# Fitting an antibody Fv to a bacterial ATP-binding protein

A lone phenylalanine stands out in the helical, charge-rich site on this target, an ATP-binding protein from Actinomycetes (possibly just one domain of it). Every structure and binding outcome here comes from computation, not measurement.

Target: MTPQAAQAAVDSACRRLRLPTVRAVIDEAVKVAEREQLTSHGFLAELLLAECDDRDRRSTLRRVAAAGFPRQKWLGDFDF

Starting Fv: VH: QVQLVQSGAEVKKPGSSVKVSCKASGYLFGFQSMHWVRQAPGQGLEWMGWIYAYEDETQYNEKFKGRVTITADKSTSTAYMELSSLRSEDTAVYYCARLSSISSYWGQGTTVTVSS VL: DIQMTQSPSSLSASVGDRVTITCKASQNIGDRLAWYQQKPGKAPKSLISSASSLQSGVPSRFSGSGSGTDFTLTISSLQPEDFATYFCQQDYDFPLTFGQGTKVEIK

Numbering is sequential along each chain. Binder residues are marked VH or VL, and unmarked residues belong to the target. Each step is compared with the best design so far, which changes only when a step improves on it.

## 1. VH R98S/VL D93E

Q: VH Arg98 forms a salt bridge with Glu46, while VL Asp93 grazes Thr60 and Val64. Are these substitutions bad news for binding?

A: No, the prediction is neutral. VH Ser98 loses the bridge, and VL Glu93 only brushes Thr60. New hydrogen bonds from VH Gln32 and VH Tyr105 to Glu46 may compensate.

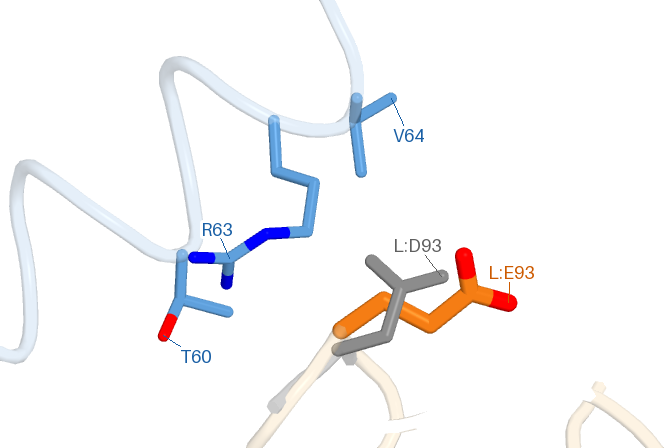
VL D93E near Thr60, Arg63 and Val64, with the old side chain gray, the new one orange and target residues blue. Each close-up shows one of several predicted models, with close polar atoms joined by dashes; the description keeps to bonds found in a majority of the models.

## 2. VL D91E

Q: VL Asp91 makes a backbone hydrogen bond to Thr60. What's the likely effect of lengthening it?

A: No real change is predicted. VL Glu91 only skims Thr60 and Arg63, suggesting that the bond matters little.

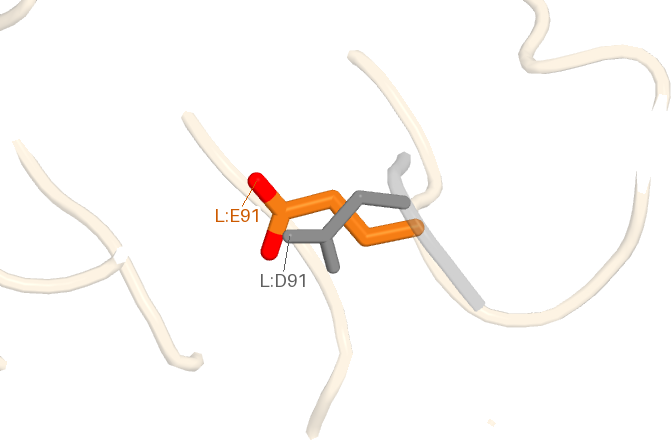
VL D91E, with no target residue near enough to draw.

## 3. VL Y92W/L96F

Q: VL Tyr92 lies against Arg63 with a backbone hydrogen bond, and VL Leu96 has no lasting contact. With only these substitutions, would binding stay the same?

A: No, it is predicted to increase, and both are carried forward. VL Trp92 keeps the Arg63 contacts, VL Phe96 reaches Thr60, and VH Glu55 gains salt bridges to Arg57 and Arg58. The added packing and charge pairing may both help.

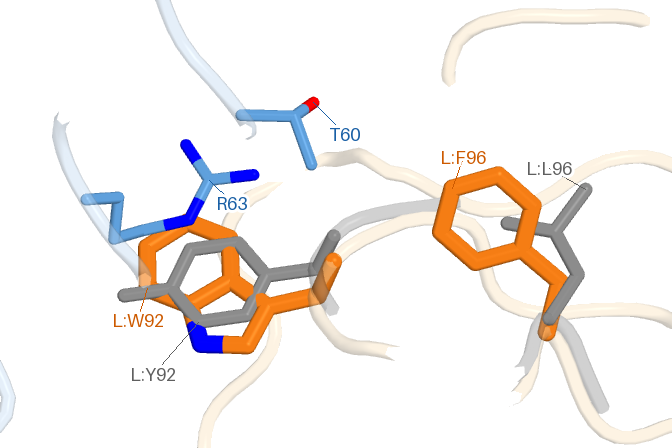
VL Y92W/L96F beside Thr60 and Arg63, with the old binder laid onto the new pose.

## 4. VH Y54L/E55M

Q: VH Tyr54 rests on Val25 and Glu28 and hydrogen-bonds to the Ala24 backbone. VH Glu55 pairs with Arg57 and Arg58. Does replacing them hurt?

A: Yes, predicted binding suffers. VH Leu54 keeps only Val25, VH Met55 holds nothing steadily, and VH Lys74 loses its bridge to Glu28. The combined loss of polar contacts may be responsible.

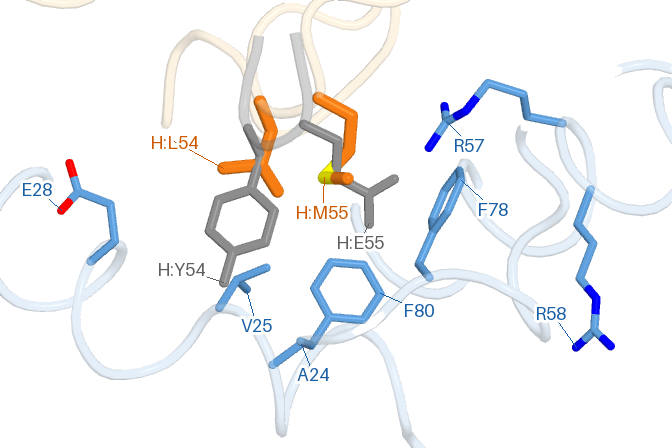
VH Y54L/E55M with target residues including Ala24, Val25, Glu28, Arg57 and Arg58.

## 5. VH Y54D/VL D91E

Q: VH Tyr54 contacts Ala24, Val25 and Glu28, while VL Asp91 now just grazes Thr60 and Arg63. What should these substitutions do?

A: Predicted binding hardly moves. VL Glu91 stays peripheral, and VH Asp54 gives up the ring's contacts to sit near like-charged Glu28. New hydrogen bonds to Asp53 may offset this, but the tyrosine appears dispensable.

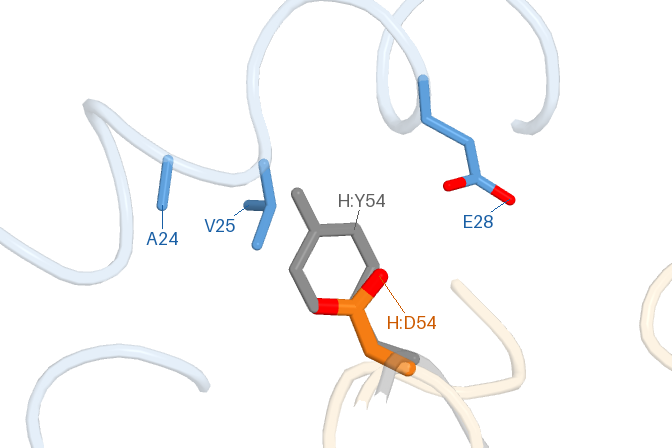
VH Y54D beside Ala24, Val25 and Glu28.

## 6. VH L28H/F31Y

Q: VH Leu28 nestles among Ala29, Val32, Ala33, Leu38, Phe43, Glu46 and Leu47. VH Phe31 covers Val25, Glu28, Ala29 and Val32. Would binding hold after these substitutions?

A: No, it is predicted to fall sharply. The pose changes, putting VH His28 on Arg23 and Ala24, and VH Tyr31 on Pro20 and Arg23. The largely hydrophobic patch probably disfavors more polar side chains, though neither substitution is tested alone.

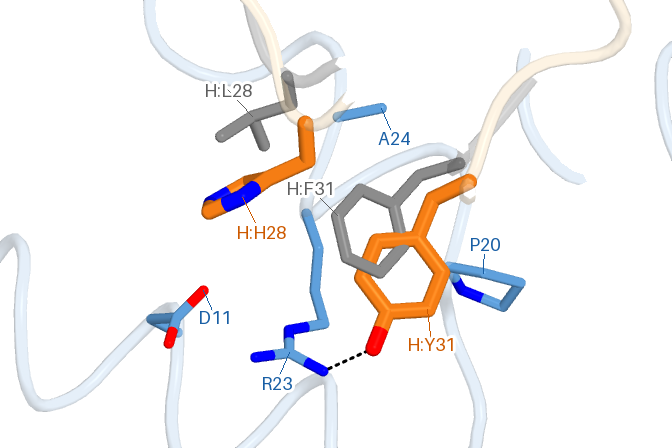
VH L28H/F31Y near Asp11, Pro20, Arg23 and Ala24, with the old binder laid onto the new pose.

## 7. VH Q59T/VL F96L

Q: VH Gln59 leans on Phe78, and VL Phe96 on Thr60. Is shrinking both bad news?

A: Yes, modelled binding weakens. Neither replacement keeps a stable contact, and VH Glu55 loses its Arg57 bridge. These losses may add up, but their shares are unknown.

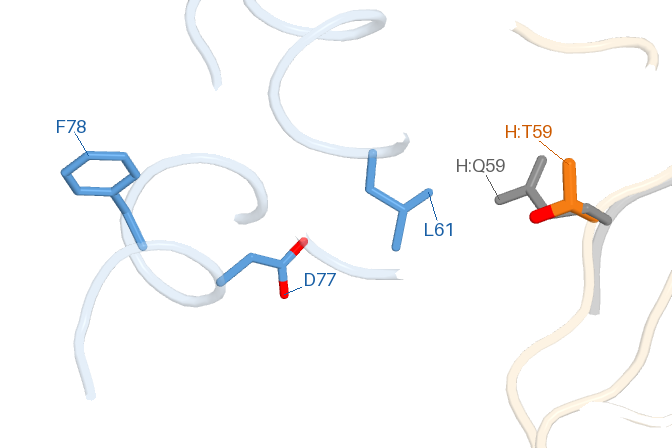
VH Q59T near Leu61, Asp77 and Phe78.

## 8. VL W92Y

Q: VL Trp92 lies against Arg63 and bonds to it through the backbone. What's the likely effect of restoring tyrosine?

A: Very little, by the prediction. Both contacts survive, which points to VL L96F as the more useful part of step 3.

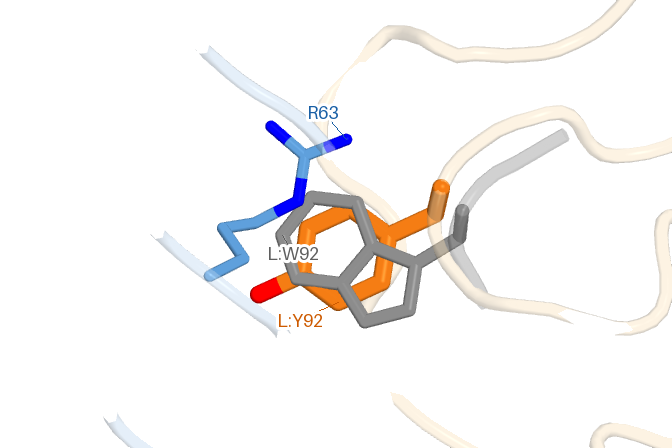
VL W92Y beside Arg63.

## 9. VH G26W/VL W92E

Q: VH Gly26 makes a backbone hydrogen bond to Glu36, and VL Trp92 holds Arg63. If only these two changed, would binding remain the same?

A: Yes, roughly, in the prediction. The contacts persist, and VL Glu92 adds a salt bridge to Arg63. Backbone bonding may explain why such different side chains fit.

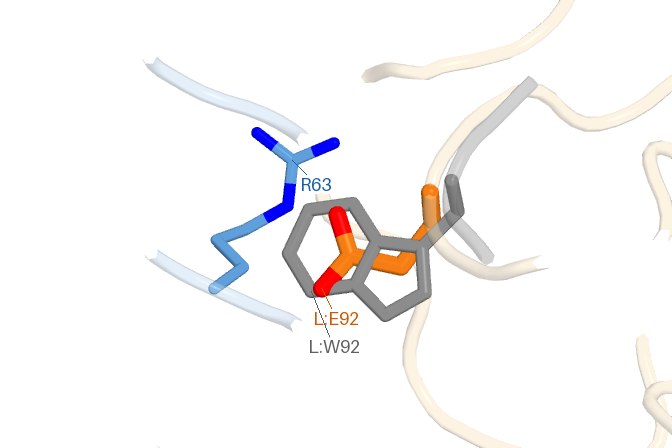
VL W92E beside Arg63.

## 10. VH Q32F

Q: VH Gln32 sits against Leu49, Ala50 and Asp53. Is phenylalanine bad news here?

A: No, good news: predicted binding rises, and the substitution is kept. VH Phe32 retains those neighbors and adds Glu46, which VH Tyr27 stops pressing on. The ring probably covers nonpolar Leu49 and Ala50 better than an amide does.

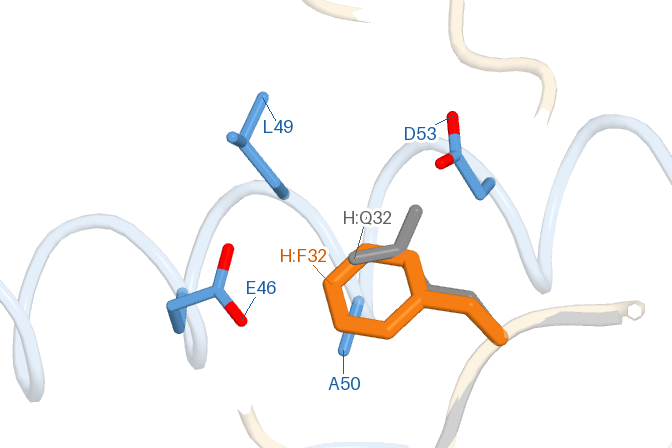
VH Q32F among Glu46, Leu49, Ala50 and Asp53.

## 11. VH L28S/Y52R

Q: VH Leu28 fills the hollow around Phe43, and VH Tyr52 rests on Arg57. What do these substitutions likely bring?

A: A large loss in predicted binding. VH Ser28 leaves the hollow for Glu28. VH Arg52 bridges to Asp53 and Asp54 but crowds like-charged Arg57. Lost hydrophobic burial and charge repulsion could both contribute.

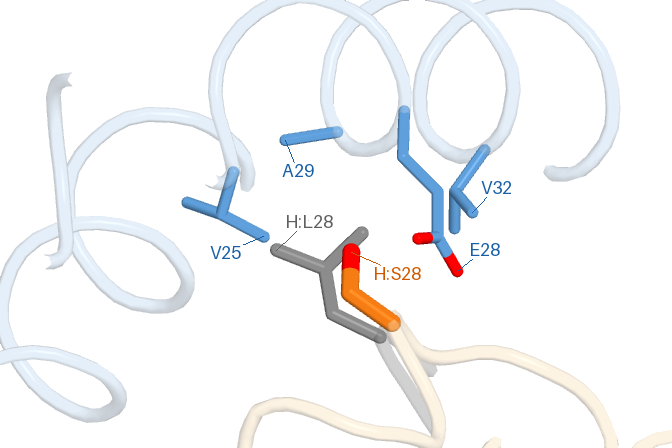
VH L28S near Val25, Glu28, Ala29 and Val32, with the old binder laid onto the new pose.

## 12. VH S33T/VL F96Y

Q: VH Ser33 now only brushes Arg57, while VL Phe96 rests on Thr60. Would binding be unchanged by this pair?

A: Yes, it is expected to stay about level. VH Thr33 remains marginal and VL Tyr96 just grazes Thr60, so close packing there seems optional.

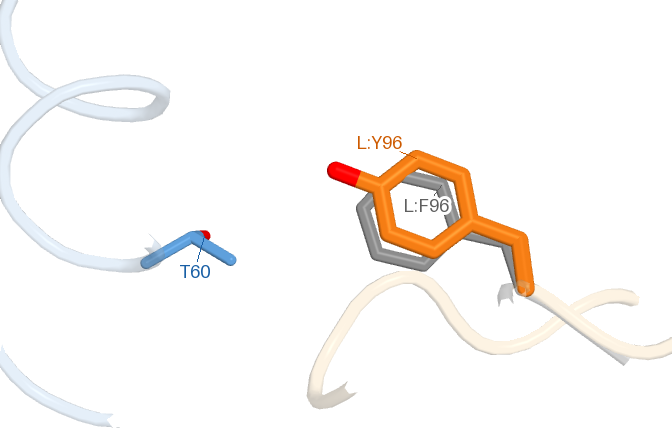
VL F96Y beside Thr60.

## 13. VH E57S/L99F

Q: VH Glu57 forms a salt bridge with the target's Arg57, and VH Leu99 skims Asp53. Do these substitutions spell trouble?

A: No, predicted binding is similar. VH Phe99 still only skims Asp53. Arg57 loses its bridges to VH Glu55 and VH Glu57, but new hydrogen bonds from VH Ser33 and VH Tyr52 may stand in.

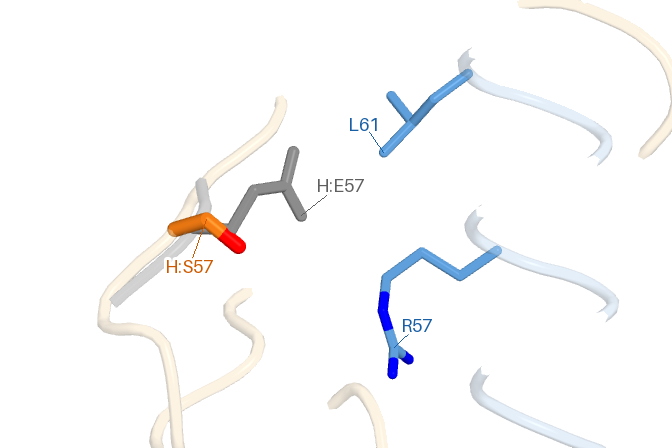
VH E57S near Arg57 and Leu61.

## 14. VH F31K/I102V

Q: VH Phe31 spans Val25, Glu28, Ala29 and Val32, and VH Ile102 touches Leu49. What's the likely effect?

A: A steep drop in predicted binding. VH Val102 still meets Leu49, but VH Lys31 keeps only Val25, and VH Leu28 slips off Ala33, Leu38 and Phe43. Losing the ring plausibly loosens the whole hydrophobic anchor, although that substitution is not isolated.

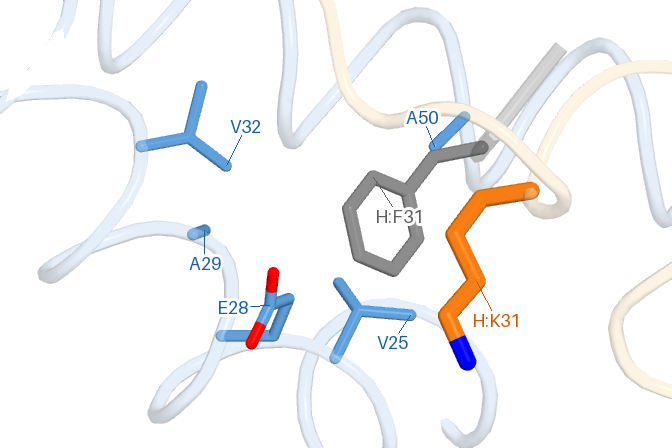
VH F31K with Val25, Glu28, Ala29, Val32 and Ala50.

## 15. VH Y27W/VL F96S

Q: VH Tyr27 lightly touches Val32, Glu36, Leu38 and Glu46, and VL Phe96 lies on Thr60. With just these substitutions, would binding stay put?

A: Yes, approximately, according to the model. VH Trp27 stays peripheral, VL Ser96 loses Thr60, and the VH bridges to Arg57 and Arg58 disappear. New VH Ser33 hydrogen bonds to Asp53 and Arg57 may compensate. Neither that ring nor those bridges looks essential, so the contacts only partly explain steps 3, 4 and 7.

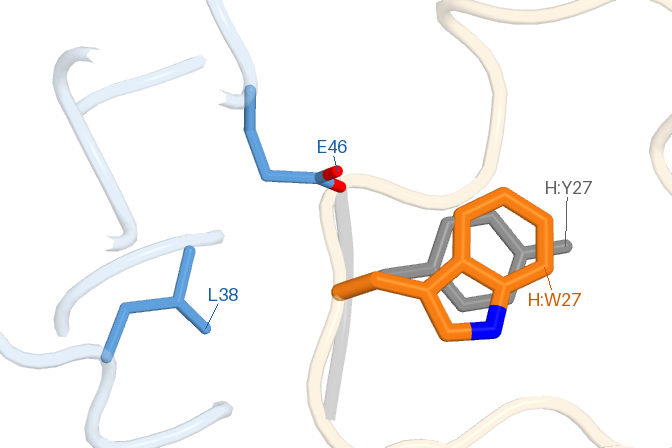
VH Y27W beside Leu38 and Glu46.

## 16. VH G30Q/VL D93T

Q: VH Gly30 has no regular target contact, and VL Asp93 grazes Val64. Is changing them bad for binding?

A: No, predicted binding improves, and both are carried forward. VH Gln30 hydrogen-bonds to Glu28, while VL Thr93 still only grazes Val64. The new bond is a plausible cause, but the pair is not separated.

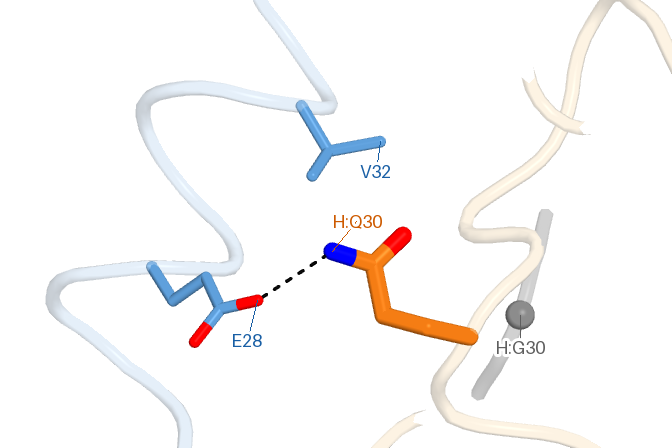
VH G30Q near Glu28 and Val32.

## 17. VH G26V/Y52A

Q: VH Gly26 bonds to Glu36 through its backbone, and VH Tyr52 lies against Arg57. What is likely to follow?

A: Binding is predicted to weaken greatly. Both contacts persist, but VH Ser100 and VH Ser101 each lose a hydrogen bond to Asp53. Because VH position 26 accepted tryptophan, suspicion falls on the missing tyrosine ring, without proof.

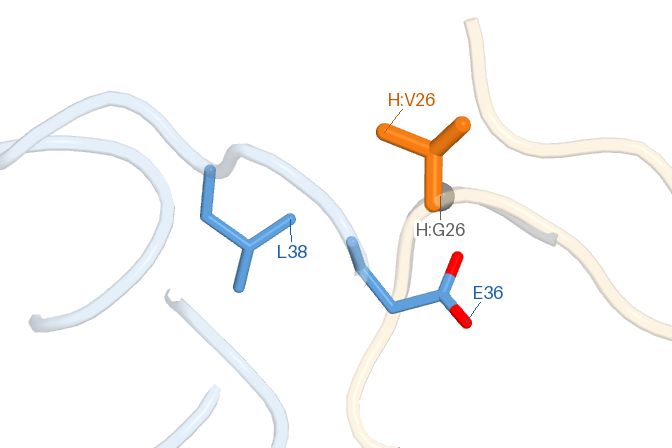
VH G26V beside Glu36 and Leu38.

## What the target wants

The best design comes from step 16 and carries VH G30Q/Q32F and VL Y92W/D93T/L96F. It is predicted to bind far better than the start, with a confidently modelled interface.

Final Fv: VH: QVQLVQSGAEVKKPGSSVKVSCKASGYLFQFFSMHWVRQAPGQGLEWMGWIYAYEDETQYNEKFKGRVTITADKSTSTAYMELSSLRSEDTAVYYCARLSSISSYWGQGTTVTVSS VL: DIQMTQSPSSLSASVGDRVTITCKASQNIGDRLAWYQQKPGKAPKSLISSASSLQSGVPSRFSGSGSGTDFTLTISSLQPEDFATYFCQQDWTFPFTFGQGTKVEIK

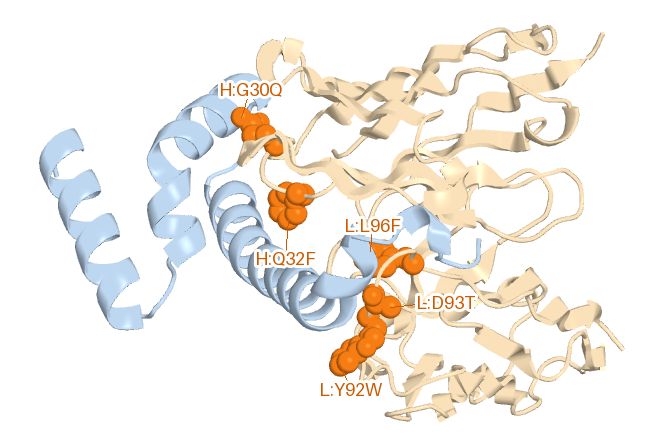
The final complex, with the target pale blue, the binder pale orange and side chains that differ from the start as orange spheres.

The predictions favor a hydrophobic CDR-H1: VH Leu28 against Val32, Ala33, Leu38 and Phe43, VH Phe31 over Val25 and Ala29, and VH Phe32 over Leu49 and Ala50. VH Phe32 has the most direct support, since it is tested alone.

Around this core, they favor an aromatic VH Tyr52 against Arg57 and polar partners for the charged rim, such as VH Gln30 for Glu28 and the CDR-H3 serines for Asp53. VL Phe96 on Thr60 may help but is replaceable. VL position 92 accepts varied side chains, and individual salt bridges often appear expendable.

The changes to avoid are polar or charged replacements for VH Leu28 and VH Phe31, and removal of the VH Tyr52 ring. Every large predicted loss includes one of these, though always alongside a second substitution.